User: How does this starting nanobody sit on its target, a DUF5615 domain-containing protein from Chloroflexota?

Nanobody: QLQLVESGGGLVQAGGSLRLSCTASGSTRMMGWFRQGPGKEREFVAVISAYDGSTYYVDSVKGRFTISRDNAKNTLYLQMNSLKSEDTAVYYCAAAASGGSGRLRYWGKGTRVTVSS

Target, possibly a single domain of the protein: MAAVTTRLYIALYTDADVNGKLASQIRKHGYDAVSAYEVGNAGFDDGQQIEYAIQQERAILTHNAQDFEPLYEKYWNEGREHWGIIISDQMPIGEMLRRLLRLLDSVDSGEMRNGLRHLGEFK

In silico complex, binder last:
């Protein structure tokens, strides 16, 4: 519900398969983002990555739809909460950044909570 | 499945240089280097994407180490300059297979680098 969310911006956590420089580019635009590389998590598996993101109250951005879509369904079925999963195809970092900025400007943290979104929605 | 073989390790004096190589037996989506020093856990060093060649480095090696790849040879390199005793470790090549989940699941046996003071 929008009243519970306080309309805060999404805080991002970028998975190790995402270009490690993306998080710093997002920060240059005034949003909160960190990468798996910046926090020493490059070797984590999917479960470790999402649990770290949950601990840090961050939505996770990943290219790994194959593993994270089933993980989303598992968490849904088990009633386990998370701060959101954002799936992106591989694309040039500039286009990825442009779409992410659109998402971050239009979707607040409450709307993202426990959700799954595809970056293709923000062309 | 995917096999990785590192080479190029050795003994080098502090301030010196060394180049590591890692040859993959097949196509990779991502490759990287990790290292394990005496009595320490394995730590990330550097990674390179096969998609666009983008790289990322742990802060302690930025400006001193350069990761690169030669697609024609399926070979990953780590050029290590201005070596310090703290760089002494077994260096491991890691890779994600092109058809797989994108995780760095495949690992070489490692190549030892010893930096003497």
């Amino acid at each position: 519900m929008a009243a519970v969310t306080t309309r805060l911006y999404i805080a991002l956590y970028t998975d190790a398969d995402v270009n490690g420089k993306l998080a710093s580019q997002i920060r240059k635009h005034g949003y909160d983002a960190v990468s798996a590389y910046e926090v020493g998590n490059a070797g984590f598996d999917d479960g470790q990555q999402i649990e770290y993101a949950i601990q840090q109250e961050r939505a996770i951005l990943t290219h790994n739809a194959q593993d994270f879509e089933p993980l989303y369904e598992k968490y849904w079925n088990e009633g386990r909460e998370h701060w959101g999963i954002i799936i992106s195809d591989q694309m040039p970092i500039g286009e990825m950044l442009r779409r992410l900025l659109r998402l971050l400007d239009s979707v607040d943290s409450g709307e993202m909570r426990n959700g799954l979104r595809h970056l293709g929605e923000f062309k | 499945q995917l096999q990785l073989v590192e080479s190029g390790g050795g003994l080098v004096q502090a301030g010196g240089s060394l180049r590591l190589s890692c040859t993959a037996s097949g196509s990779t989506r991502m490759m990287g280097w990790f290292r394990q020093g005496p009595g320490k856990e394995r730590e990330f060093v550097a990674v390179i994407s096969a998609y666009d060649g983008s790289t990322y480095y742990v802060d302690s090696v930025k400006g001193r180490f350069t990761i690169s790849r030669d697609n024609a040879k399926n070979t990953l390199y780590l050029q290590m300059n201005s070596l310090k005793s703290e760089d002494t470790a077994v260096y491991y090549c890691a890779a994600a297979a092109s058809g797989g989940s994108g995780r760095l699941r495949y690992w070489g046996k490692g190549t030892r680098v010893t930096v003497s003071s």

Reply: The binder's F34, F44, V47 and Y56 cover a patch formed by target G20, Y37, A42 and G43. In the binding loops, M30 of CDR1 rests on target D17, and Y51 of CDR2 lies against target Q90 and M91. In CDR3, the backbone of S101 hydrogen-bonds to target N64, while R103 forms salt bridges with target D15 and D46.

Numbering is sequential along each chain, not by an antibody scheme. All structures, and all verdicts on whether a change helps binding, are computed rather than measured.

User: The first round makes M30T and R103K together. What happens?

Reply: The modelled interface deteriorates sharply. The binder can no longer be placed reliably, so there are no new contacts to compare with the old packing on target D17 and salt bridges to D15 and D46. This round cannot divide the blame between the changes. The starting design remains the baseline.

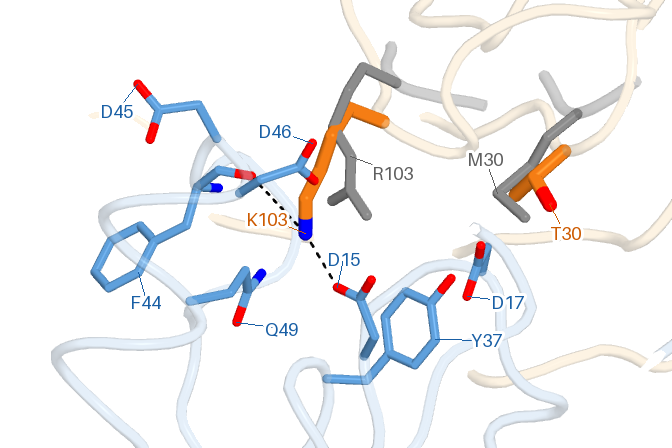
M30T and R103K near target D15, D17, Y37 and D46, with old side chains gray, new ones orange and target residues blue. Dashes in these pictures mark polar contacts in a single prediction; a bond that most other predictions lack is treated as absent in the text.

User: What about Y51F?

Reply: The modelled interface improves, and Y51F enters the baseline. The ring still lies against target Q90 and M91, and binder R103 gains contact with target D45. Phenylalanine is tyrosine without its hydroxyl, so this site probably suits a nonpolar ring.

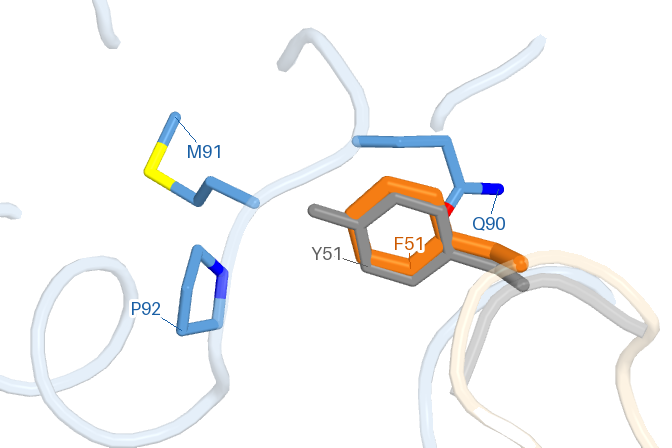
Y51F beside target Q90, M91 and P92.

User: And R103S?

Reply: The modelled interface holds about level, and the baseline keeps R103. Arginine makes its salt bridges, hydrogen-bonds to the backbone of target F44 and leans on D45 and D46. Serine trades all that for a hydrogen bond to D46, while binder S101 gains one to target N64. Salt bridges here seem dispensable, perhaps because stripping water from charged groups offsets their attraction.

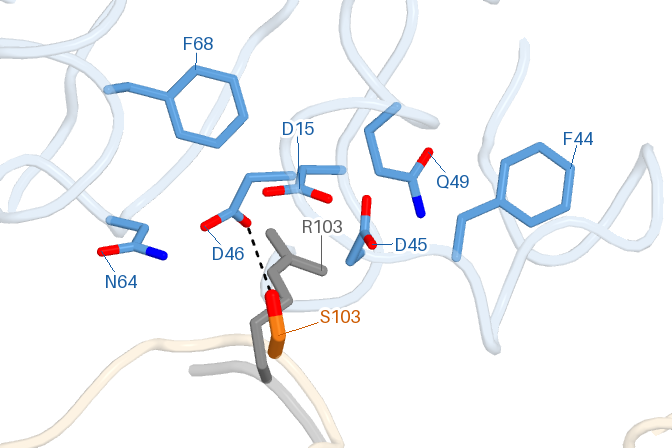
R103S among target D15, F44, D45, D46 and N64.

User: How does M30F fare?

Reply: The modelled interface deteriorates greatly. Methionine lies against target D17, whereas phenylalanine yields no dependable binding arrangement. A rigid ring may not fit where a flexible chain does.

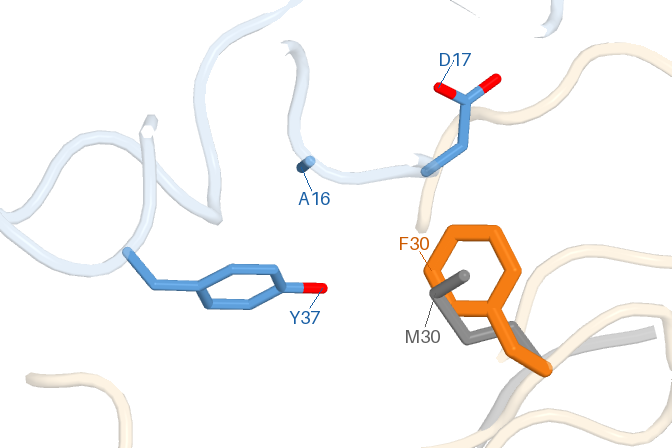
M30F near target A16, D17 and Y37.

User: What does R103K do alone?

Reply: It makes the modelled interface deteriorate severely. Arginine's network around target D15 and D46 gives way to an uncertain placement. Since serine is tolerated, positive charge is evidently not the deciding feature. Lysine may bring a charge into this site without the flat, branched hydrogen-bonding group that lets arginine settle there.

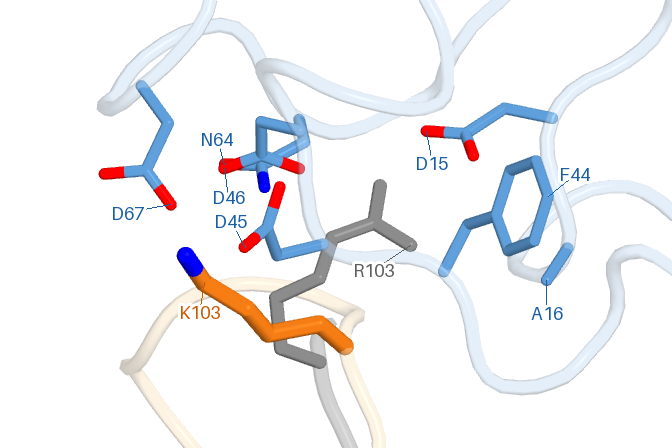
R103K with target D15, F44, D45 and D46.

User: What comes of S101R?

Reply: The modelled interface deteriorates steeply. Serine only brushes target N64, Q66 and D67, and with arginine the prediction settles on no clear complex. Pairing with D67 looks plausible on charge alone, but the long side chain may lack room.

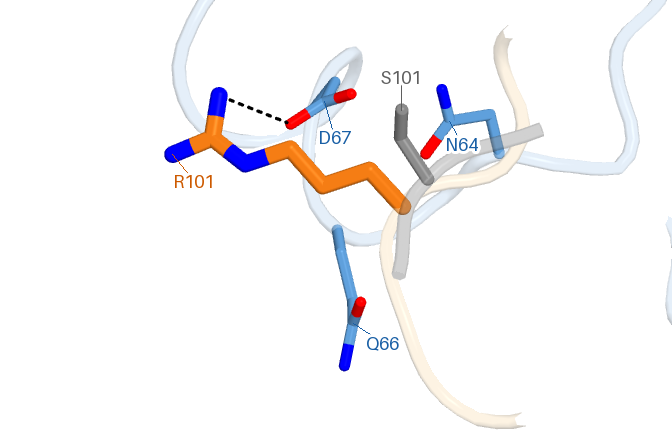
S101R beside target N64, Q66 and D67.

User: And S101G at the same position?

Reply: Here the modelled interface deteriorates too, though less. Glycine makes a backbone hydrogen bond to target N64 in place of serine's light contacts, so the contacts do not explain the loss. Extra loop flexibility is one possibility. S101 stays.

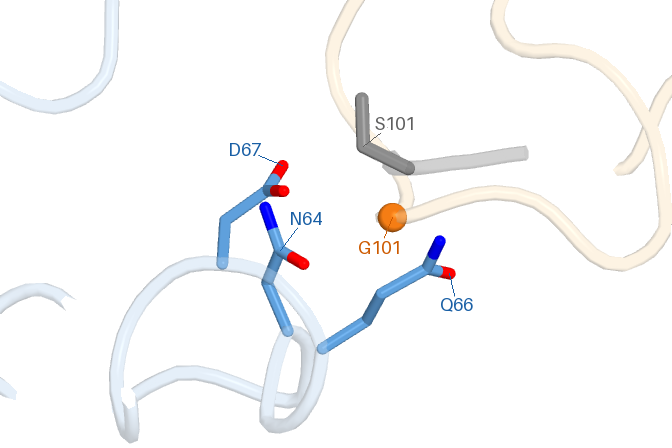
S101G near target N64, Q66 and D67.

User: What happens with M30K?

Reply: The modelled interface is essentially unchanged, and M30 stays. Lysine replaces packing against target D17 with hydrogen bonds to the backbone of A16 and D17, while binder R103 loses contact with target D45. Lysine is long and unbranched like methionine, which may be why it is tolerated.

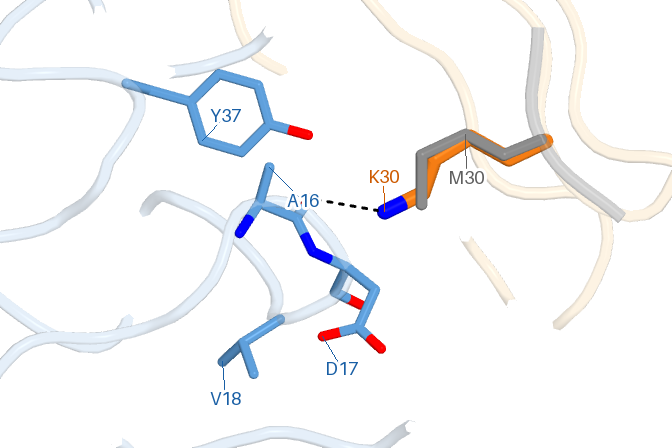
M30K with target A16, D17, V18 and Y37.

User: How about G100L, in CDR3?

Reply: The modelled interface deteriorates heavily. Glycine just grazes target Q66, and the leucine variant cannot be positioned with confidence. The loop may need glycine's small size or its unusual backbone angles.

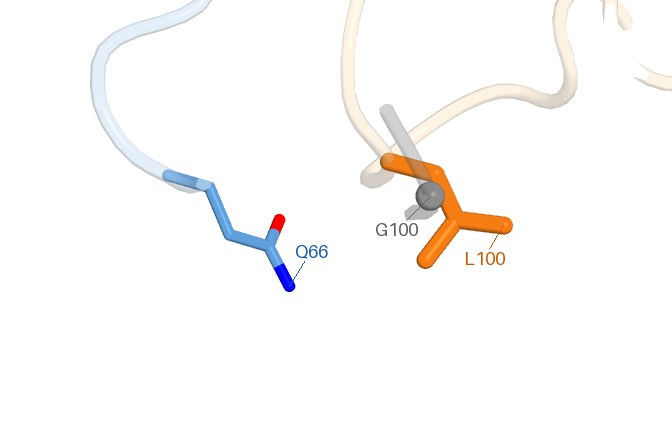
G100L beside target Q66.

User: This round combines S49F and R103S. What is the result?

Reply: The modelled interface improves greatly, and both changes join the baseline. S49, in CDR2, has no lasting contact with the target, but F49 packs against its D17, V18, N19 and Y37. S103 again replaces arginine's network with a hydrogen bond to target D46.

R103S alone is neutral on the same baseline, so the gain points to S49F, although the changes may cooperate. The ring probably fills space that serine leaves empty between a target loop and the helix carrying Y37.

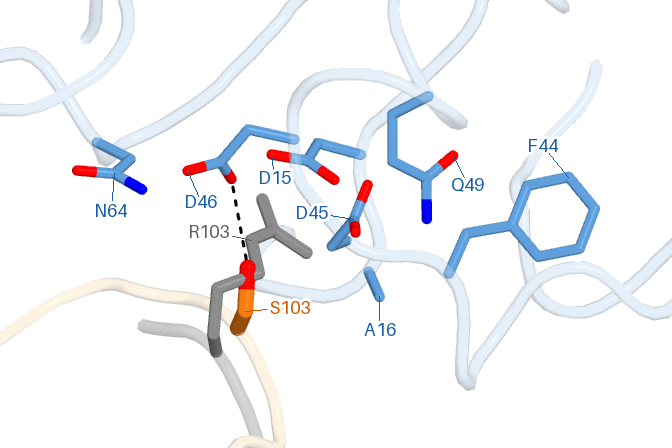
R103S among target D15, F44, D45, D46 and N64.

User: What if F51Y restores the tyrosine?

Reply: The modelled interface deteriorates sharply. F51 now reaches target Q90, M91 and P92, while tyrosine keeps only Q90 and M91. A new salt bridge from binder R105 to target D67 does not compensate. As with Y51F, the result suggests that a hydroxyl is unwelcome on this largely nonpolar patch.

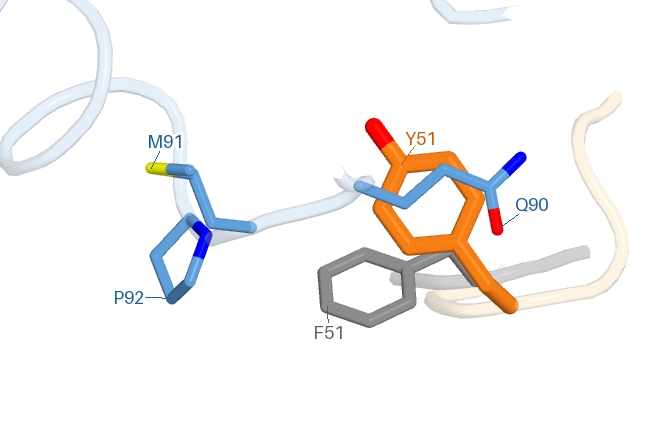
F51Y against target Q90, M91 and P92.

User: What does S98D do?

Reply: It leaves the modelled interface much as it is, and is not carried forward. Neither side chain at this CDR3 position touches the target consistently, which probably explains the indifference. Binder M30 gains contact with target A16, to no clear benefit.

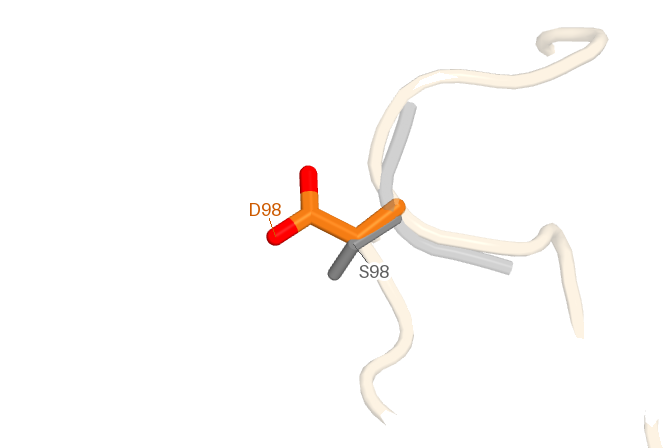
S98D, with no target residue close enough to draw.

User: And F51I?

Reply: The modelled interface deteriorates by a wide margin. Isoleucine keeps target Q90 and M91 but misses P92, and binder F49 loses contact with target D17. Hydrophobicity alone seems insufficient, so the reach and flat face of the ring probably matter.

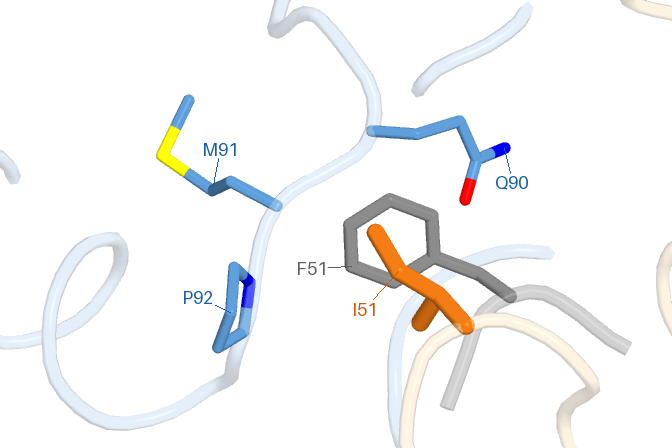
F51I beside target Q90, M91 and P92.

User: How does M30H turn out?

Reply: The modelled interface deteriorates. Histidine rests on target D17 as methionine does, and binder R105 gains a salt bridge with target D67, so the contacts offer no explanation. Together with M30F, it suggests that rings suit this position poorly.

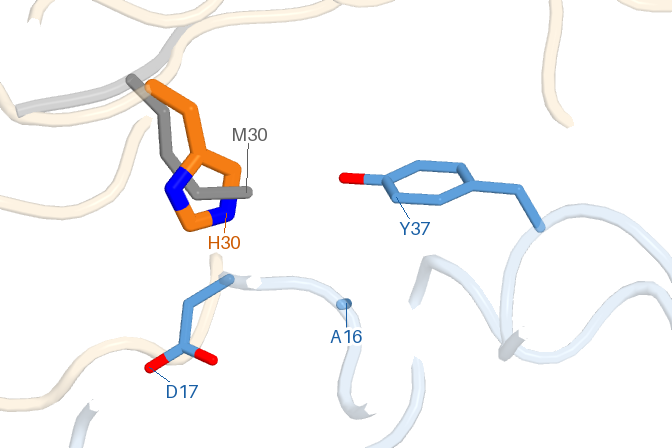
M30H near target A16, D17 and Y37.

User: What about D52P, in CDR2?

Reply: The modelled interface deteriorates drastically. Aspartate has only a glancing contact with target N19, yet proline leaves no trustworthy model of the complex. Proline restricts the backbone and removes its amide hydrogen, which may distort the loop carrying binder F49 and F51.

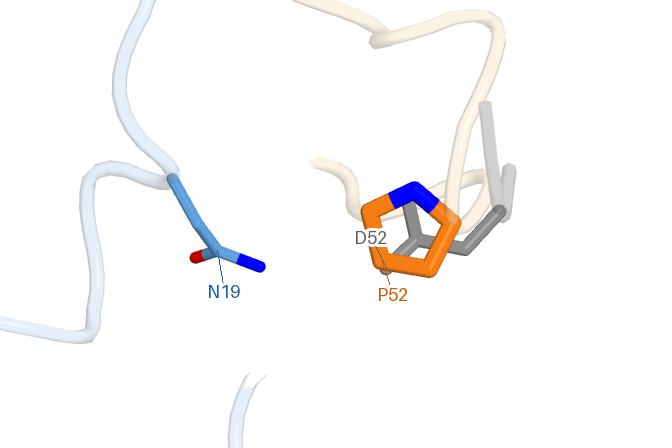
D52P near target N19, with the variant laid onto the earlier design's pose.

User: What follows from L104F, in CDR3?

Reply: The modelled interface improves, and L104F is added to the baseline. Leucine skims target A42, and phenylalanine is only in light contact with Y37 and A42. Elsewhere, binder M30 gains packing against target A16, and binder R105 forms a salt bridge with target D46. The benefit may therefore be indirect, with the larger ring adjusting how the loop sits.

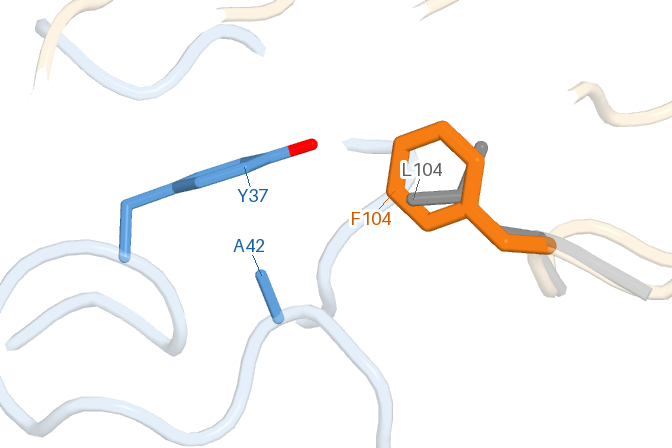
L104F near target Y37 and A42.

User: And F51S?

Reply: With serine the modelled interface deteriorates, so F51 stays. Packing across target Q90, M91 and P92 shrinks to a faint contact with Q90, presumably because serine is too small to cover the patch.

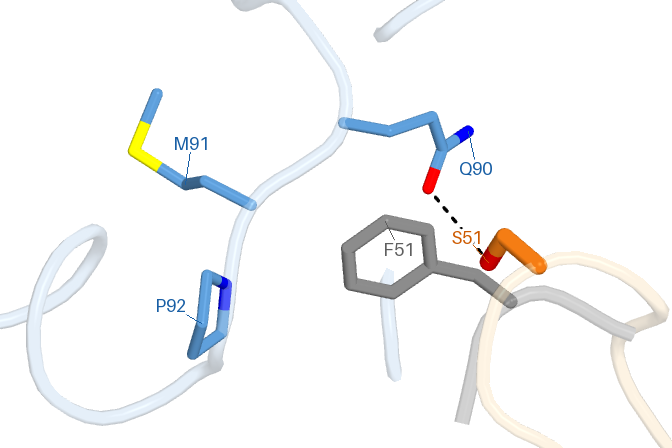
F51S with target Q90, M91 and P92.

User: Which design comes out best overall?

Reply: The one carrying S49F, Y51F, R103S and L104F. Its modelled interface improves greatly on the starting one and is predicted with confidence.

Its sequence: QLQLVESGGGLVQAGGSLRLSCTASGSTRMMGWFRQGPGKEREFVAVIFAFDGSTYYVDSVKGRFTISRDNAKNTLYLQMNSLKSEDTAVYYCAAAASGGSGSFRYWGKGTRVTVSS

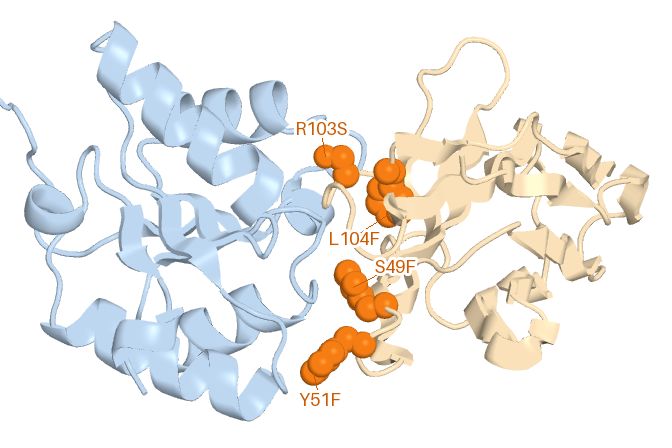
The whole final complex, with the target pale blue, the binder pale orange and the side chains that differ from the start as orange spheres.

User: So what does this target want from a binder?

Reply: The predictions favor broad aromatic packing, with polar contacts to the target's acidic residues. Binder F49 covers target D17, V18, N19 and Y37, alongside binder F34, F44, V47 and Y56 on the patch around target Y37 and A42. At position 51, phenylalanine suits the target loop from Q90 to P92 better than tyrosine, isoleucine or serine. Phenylalanine is also favored at 104, despite little direct contact.

On the polar side, binder R29 pairs with target D17, and binder R105 with target D46 and D67. Binder S54, S101 and S103 hydrogen-bond to target N19, D67 and D46 respectively. Position 103 accepts serine or arginine, and position 30 favors a long, flexible chain such as methionine or lysine. The roles of binder R29, F34, F44, V47, S54, Y56 and R105 rest on modelled contacts alone, since no round changes them.

The predictions argue against rings at 30, lysine at 103, proline at 52, leucine at 100, and arginine or glycine at 101. They also favor caution with loop residues that hardly meet the target, because these may hold the main contacts in place.